Target, a thiol-disulfide isomerase/thioredoxin from Novosphingobium: MRALSIALCGAFLATSPLHAQLPTGGGQVILLGARWCAPCMAEWRDLAALAAAAKPDQVVLAWVDRPIPPPPALAGQVAVMPADQARELALRLGGEGFGLPMATYAPAGRRACAPWRSPLRPKDLEPLRQLCGQ

Starting design, a 74-residue minibinder: QSFTKKELKKMYKLFLKKLGKKKADELIEILKKYNDAEENFSYYEPMKEIESKGITEKELDELMEEVWKEVFNQ

Backbone model:
């Protein structure tokens, strides 16, 4: 038992290899929206909080009408998907009748999971990821 | 937050300038309809409403580019 403390020497930060931090990162939290979509603005305004809460996953803006840059302070932290790719993803997830806003999680190297069909808030990130287990 | 009252007023002034009063009034009311949605909505329903008022998707795209530049400092 004291020997396990060596393996967790830096774990005083409440990190354990079993639950607190998966160093895998590299998944994507994808926010599908449009420039005229009013509830999509709530996500856009909340990008800093979403990006911080999503780590080590990256937040991706995926607006189906035209790509918009994130606020300058988030350049390099939030990626931007081309609109044609965002539209194709929206069609795949929601079909011809897809709705906005919509969010999805794409684990590293995997396809996007089942869609989240309401404006995404930081507290929704874990429920969003859990859609990959359905 | 969705679009604020201040933002909607600025957007409406741009709509007036680009579309004229009738279309600007109709567009702003369509956008307000969705301003407080708690669930997502069909992408195509507001687009069909907008097009029924004589505003093409191309015109809306160009208008929203101006809105993001002037109102949201894109």

The site centers on the target's R35–W36–C37 loop and the helix after it, which carries A38, P39, M41, W44 and R45. The target's W63–I68 stretch lies on one side, and its loops at E96–P101 and R117–P119 on another. The binder meets this surface with its N-terminus, the loop around position 40, and mainly helices 3 and 4.

All structures here are models, and every effect on binding is computed from them rather than measured. Each round mutates the best design so far, and a mutation is kept only if it scores above that design.

## Round 1: L31→K

L31→K, in binder helix 2, gives a large predicted loss. The leucine only grazes target W36, while the lysine hydrogen-bonds to that residue's backbone. Meanwhile binder F3 comes off W36, and binder D61 loses its backbone hydrogen bond to target R35 and sits near the like-charged target D65. One new bond probably cannot pay for putting a charge beside a hydrophobic cluster.

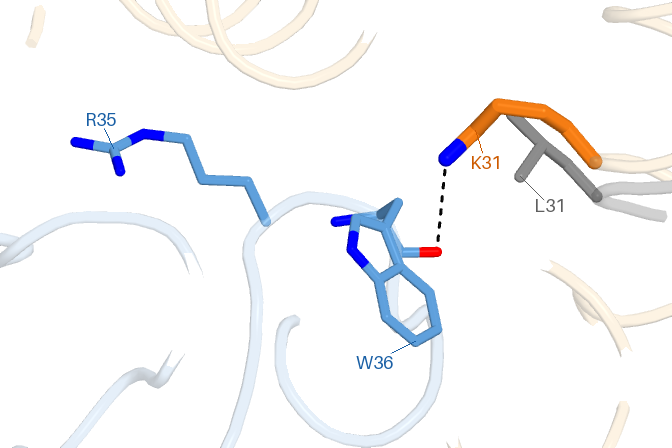
L31→K near target R35 and W36, with the old side chain in gray, the new one in orange and target residues in blue. Each close-up shows one of several predicted models, with close polar atoms joined by dashes; some don't hold up in repeat predictions, and the text doesn't count them.

## Round 2: W68→I

W68→I, in helix 4, scores below the starting design. The tryptophan lies against target R35, M41, W44, W63 and I68, and donates a hydrogen bond to the R35 backbone. Isoleucine keeps most of that packing, but it no longer reaches W63 and has no side-chain donor. The position seems to need the indole's size, its NH, or both.

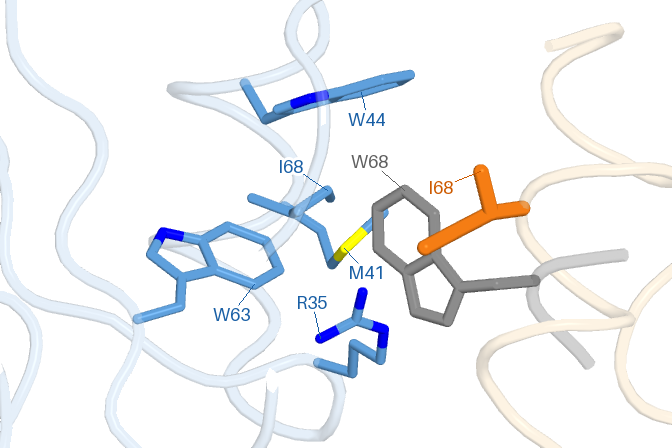
W68→I among target R35, M41, W44, W63 and I68.

## Round 3: S2→R

Near the N-terminus, S2→R is predicted to be harmless, with no gain either. Arginine gives up the serine's hydrogen bond to the backbone of target A38, but still rests on A38, adds contact with target P39 and keeps the main-chain bond to target R45. The trade appears even, and serine stays.

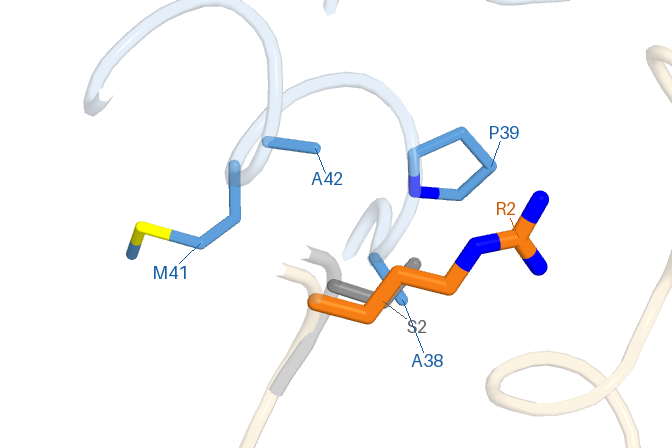
S2→R beside target A38, P39, M41 and A42.

## Round 4: L31→R

The predicted effect of L31→R is negative, though less severe than with lysine. Arginine also bonds to the backbone of target W36, and it adds packing against target A38. Binder F3 again leaves W36, while binder S2 loses its packing on A38. Both long cations seem to reach the target at their neighbors' expense.

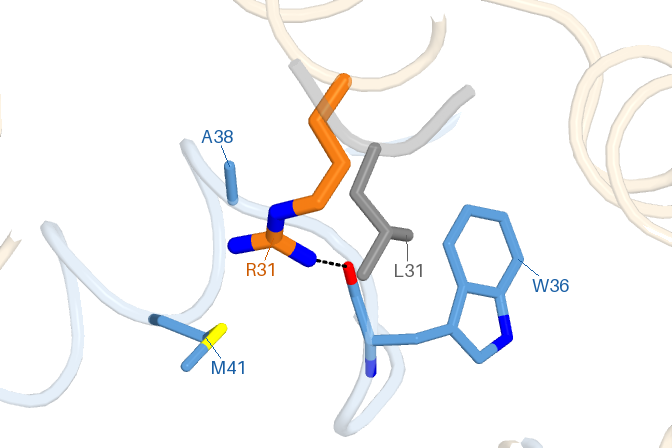
L31→R with target W36, A38 and M41.

## Round 5: Y44→H

Y44→H, in helix 3, scores level with the starting design. Tyrosine leans on target E96 and F98, and histidine replaces that packing with a hydrogen bond to the E96 backbone. Either the two interactions are worth about the same or neither matters much. The tyrosine is retained.

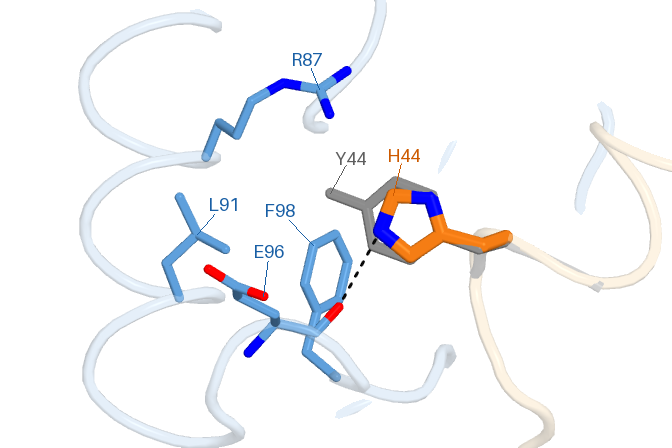
Y44→H near target R87, L91, E96 and F98.

## Round 6: E7→Q

E7→Q, in helix 1, is predicted to be harmful. The glutamate forms a salt bridge with target R45, whereas glutamine only brushes R45 and M41. Binder W68 also loses touch with target W63. Since the two side chains are nearly the same size and shape, the missing negative charge is the likely cause.

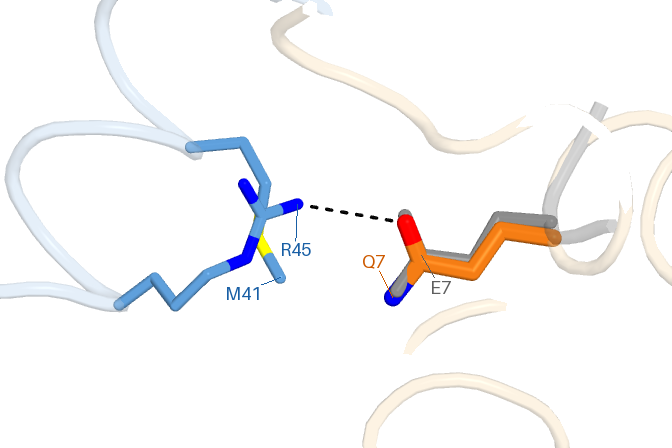
E7→Q next to target M41 and R45.

## Round 7: E7→G

E7→G also brings a predicted loss. Glycine makes no lasting contact with the target, and binder F3, Y44 and W68 each lose a packing partner. It may loosen the helix too, but the simplest explanation, shared with glutamine, is that target R45 has lost its salt bridge.

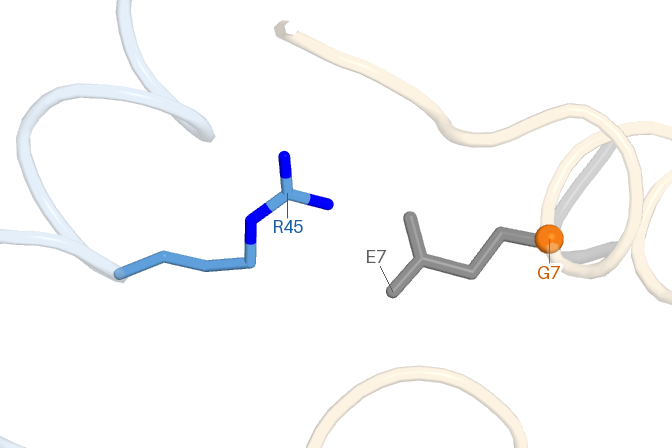
E7→G opposite target R45.

## Round 8: M64→P

With M64→P, in helix 4, the design scores far below the start. Methionine lies against target R35 and W36, while proline touches target R66 instead. Binder F3, F41 and Y43 all lose their packing on W36. Proline removes a long hydrophobic side chain and a backbone NH within a helix, which plausibly unsettles the whole cluster around that tryptophan.

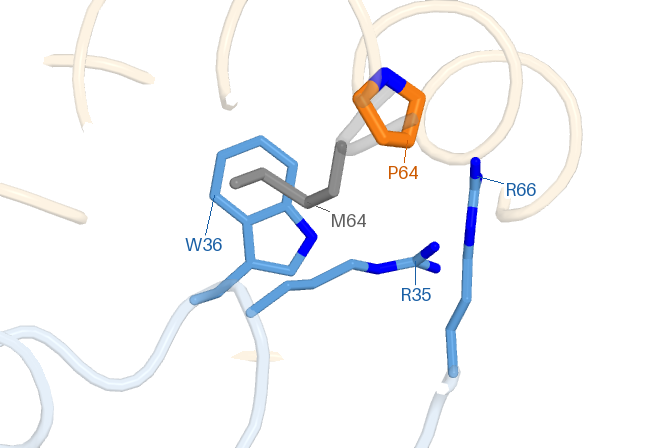
M64→P with target R35, W36 and R66.

## Round 9: N40→S

N40→S, in the loop before helix 3, gives a predicted gain. Asparagine packs against target G99, L100, P101 and R117, with a side-chain hydrogen bond to the P101 backbone and a main-chain bond to R117. Serine drops the packing on P101, keeps the rest and adds a side-chain bond to the R117 backbone. Binder Q74 also reaches target I68.

A short hydroxyl side chain may fit neatly between these two stretches of target backbone. The mutation is carried forward in the new best design so far.

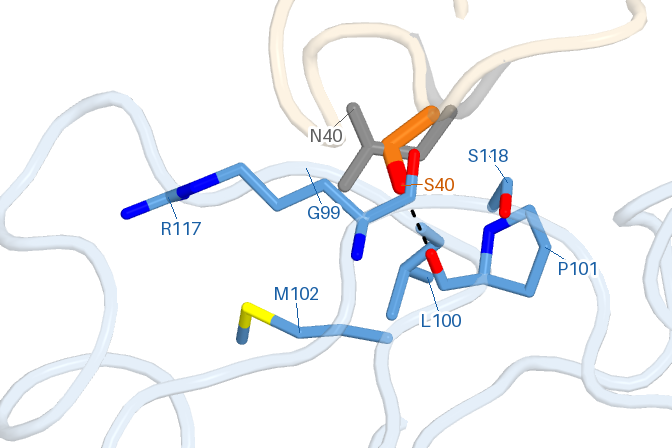
N40→S among target G99, L100, P101, M102, R117 and S118.

## Round 10: M64→W

M64→W produces a large predicted loss against the S40 design. The new tryptophan retains methionine's contact with target R35 but misses target W36, and binder F3 pulls away from both W36 and C37. Like proline, it fails to replace the packing on W36, suggesting that a slim, flexible side chain suits this space better than a rigid one.

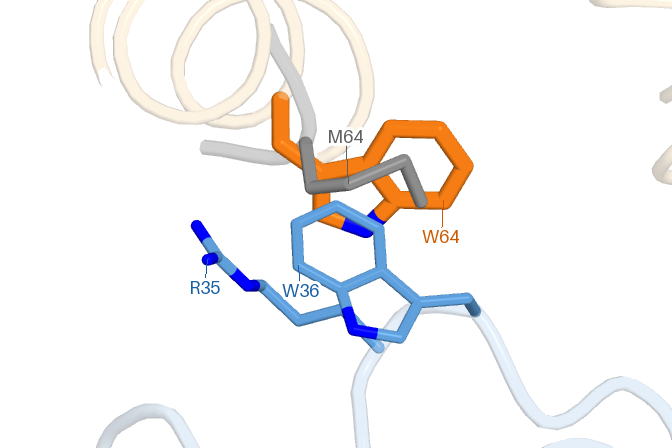
M64→W beside target R35 and W36.

## Round 11: E65→D

The predicted effect of E65→D, in helix 4, is neutral. Glutamate packs against target R66 and forms a salt bridge with it. Aspartate does both and pairs with target R35 as well. The extra bridge may add little because binder D61 already pairs with these arginines, and E65 remains.

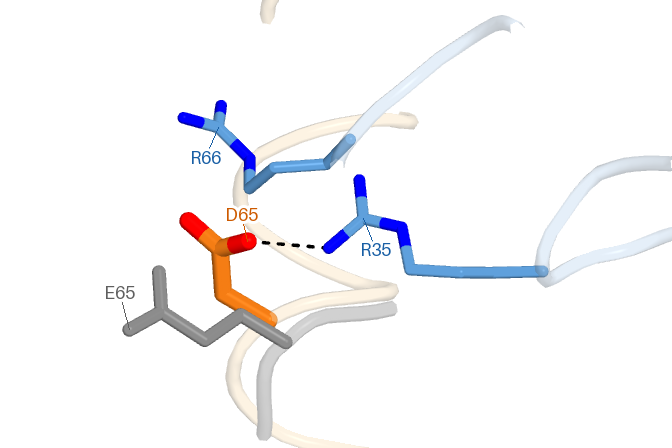
E65→D facing target R35 and R66.

## Round 12: P46→E

P46→E, in helix 3, scores above the best design so far. Both residues pack on target W36, and the glutamate makes no salt bridge, so the contact changes are elsewhere. Binder L31 and I50 now settle against W36, and binder F41 against target L100. Binder N35, S40 and Y44 lose packing on target A38, R117 and E96, respectively.

Replacing proline may let the helix close more snugly around W36, and nothing here shows that the charge itself helps. E46 is carried forward alongside S40.

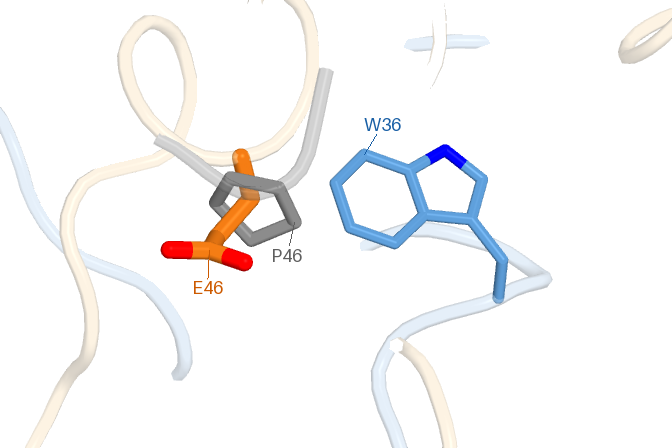
P46→E against target W36.

## Round 13: L31→I

L31→I leaves predicted binding essentially unchanged. Leucine now packs on target W36, while isoleucine only skims W36 and A38. Set beside the earlier lysine and arginine, this suggests that staying compact and uncharged matters more here than the exact contact. Leucine is kept.

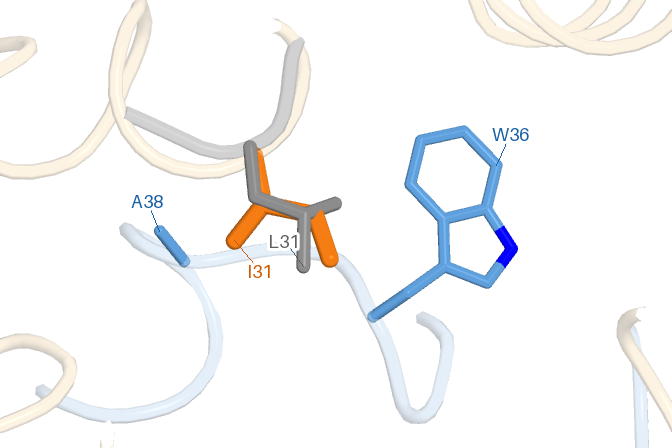
L31→I near target W36 and A38.

## Round 14: T4→Y

T4→Y, in the N-terminal loop, is predicted to be very harmful. Threonine makes only a glancing contact with target R45, and tyrosine packs on target M41. However, binder Q1 loses its backbone bond to R45, and binder S2 loses both its hydrogen bond and its packing with target A38. Making room for the ring probably displaces the N-terminus.

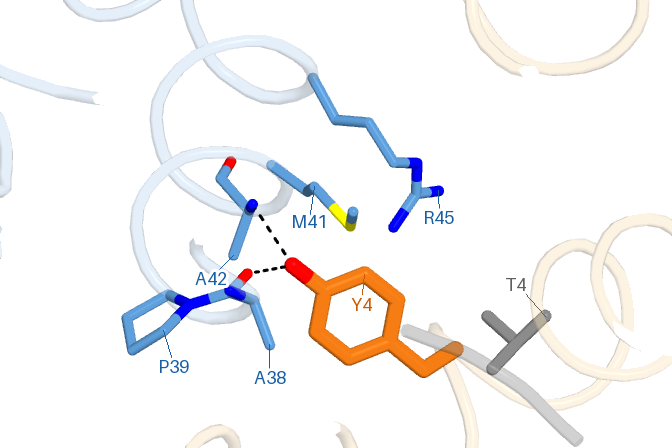
T4→Y with target A38, P39, M41, A42 and R45.

## Round 15: Y44→A

Y44→A scores about the same as the best design so far and is not adopted. By now the tyrosine packs only on target F98, and alanine gives that up for a faint contact with target E96. With histidine also tolerated, this side chain appears to contribute little.

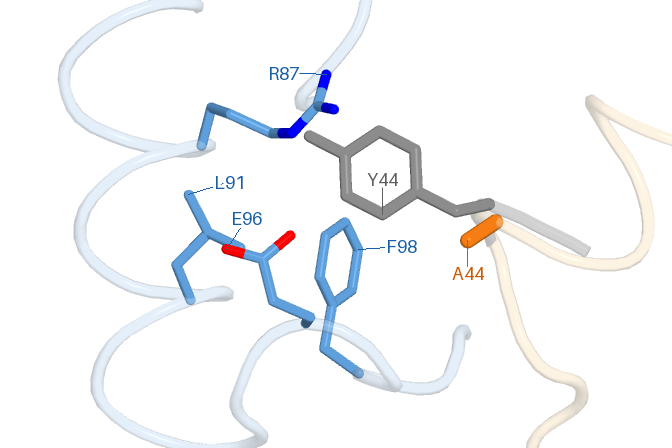
Y44→A near target R87, L91, E96 and F98.

## Round 16: S40→N

The reversion S40→N comes out as neither a predicted gain nor a loss. Asparagine gives up both hydrogen bonds to target R117, keeps the one to target P101 and regains packing on both residues. The contacts do not explain why serine led in round 9 and only ties now. Its advantage may depend on the background, which now includes E46, or be less firm than it looked. S40 stays.

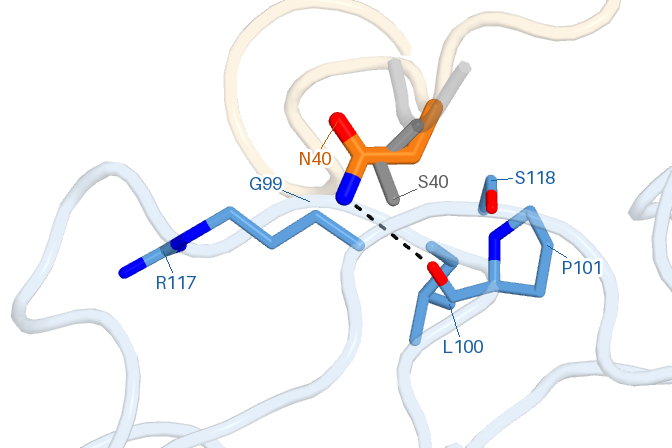
S40→N among target G99, L100, P101, R117 and S118.

## Round 17: E39→Q

E39→Q, in the same loop, is predicted to be harmless but no help, so it is dropped. Glutamate sits at the fringe of target R117, S118 and P119, and glutamine at the fringe of target P39, P101 and P119. Binder S40 loses its main-chain bond to R117. Unlike binder E7, this glutamate has no salt bridge, which may be why its charge is dispensable.

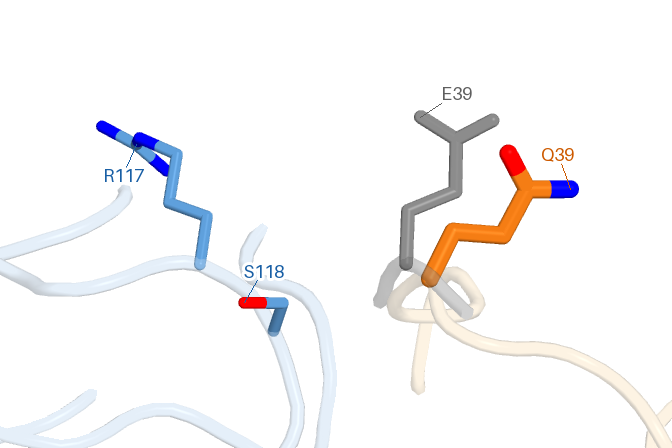
E39→Q beside target R117 and S118.

## Round 18: T4→N

For T4→N, the predicted effect is negligible, and threonine stays. Both residues just brush target R45, so the trouble with tyrosine was probably its bulk. Binder F3 loses its packing on target W36 here too, which suggests that this contact alone does not explain the earlier losses.

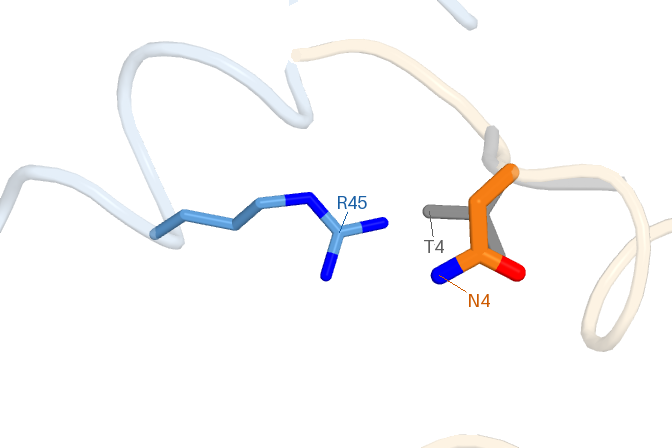
T4→N near target R45.

The best design overall carries N40→S/P46→E and scores far above the start, with a confidently modelled interface: QSFTKKELKKMYKLFLKKLGKKKADELIEILKKYNDAEESFSYYEEMKEIESKGITEKELDELMEEVWKEVFNQ

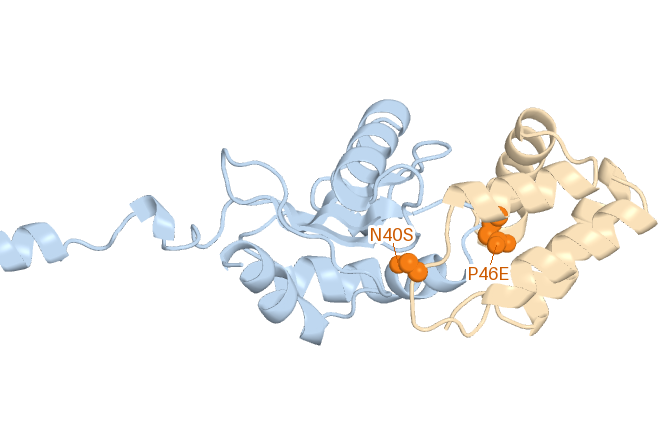
The final complex, with the target in pale blue, the binder in pale orange and the side chains changed from the start as orange spheres.

What the predictions favor against this target is, first, a close-fitting, mostly hydrophobic pocket around its W36. Binder L31, M47, I50, L60 and M64 line it, along with the aromatic F3, F41 and Y43 and the glutamate at 46, though many of these were never varied. Position 64 does best with flexible methionine, position 31 with leucine or isoleucine, and position 46 with glutamate rather than proline. Next door, binder W68 supplies a broad ring and a hydrogen bond to the target's R35 backbone.

Around that core, the predictions favor an acid at binder position 7 to pair with target R45. Binder D61 and either acid at 65 complement target R35 and R66, although their charges were never removed. Position 40 suits a small polar residue that bonds to the target's backbone, with serine ahead of or level with asparagine. Binder positions 2, 39 and 44 tolerate the changes tried.

The changes to avoid are long cations at binder position 31, proline or tryptophan at 64, a bulky ring at 4, shrinking W68 and removing the charge of E7. In these models, a new contact is a poor bargain when it dislodges the neighbors already holding the target.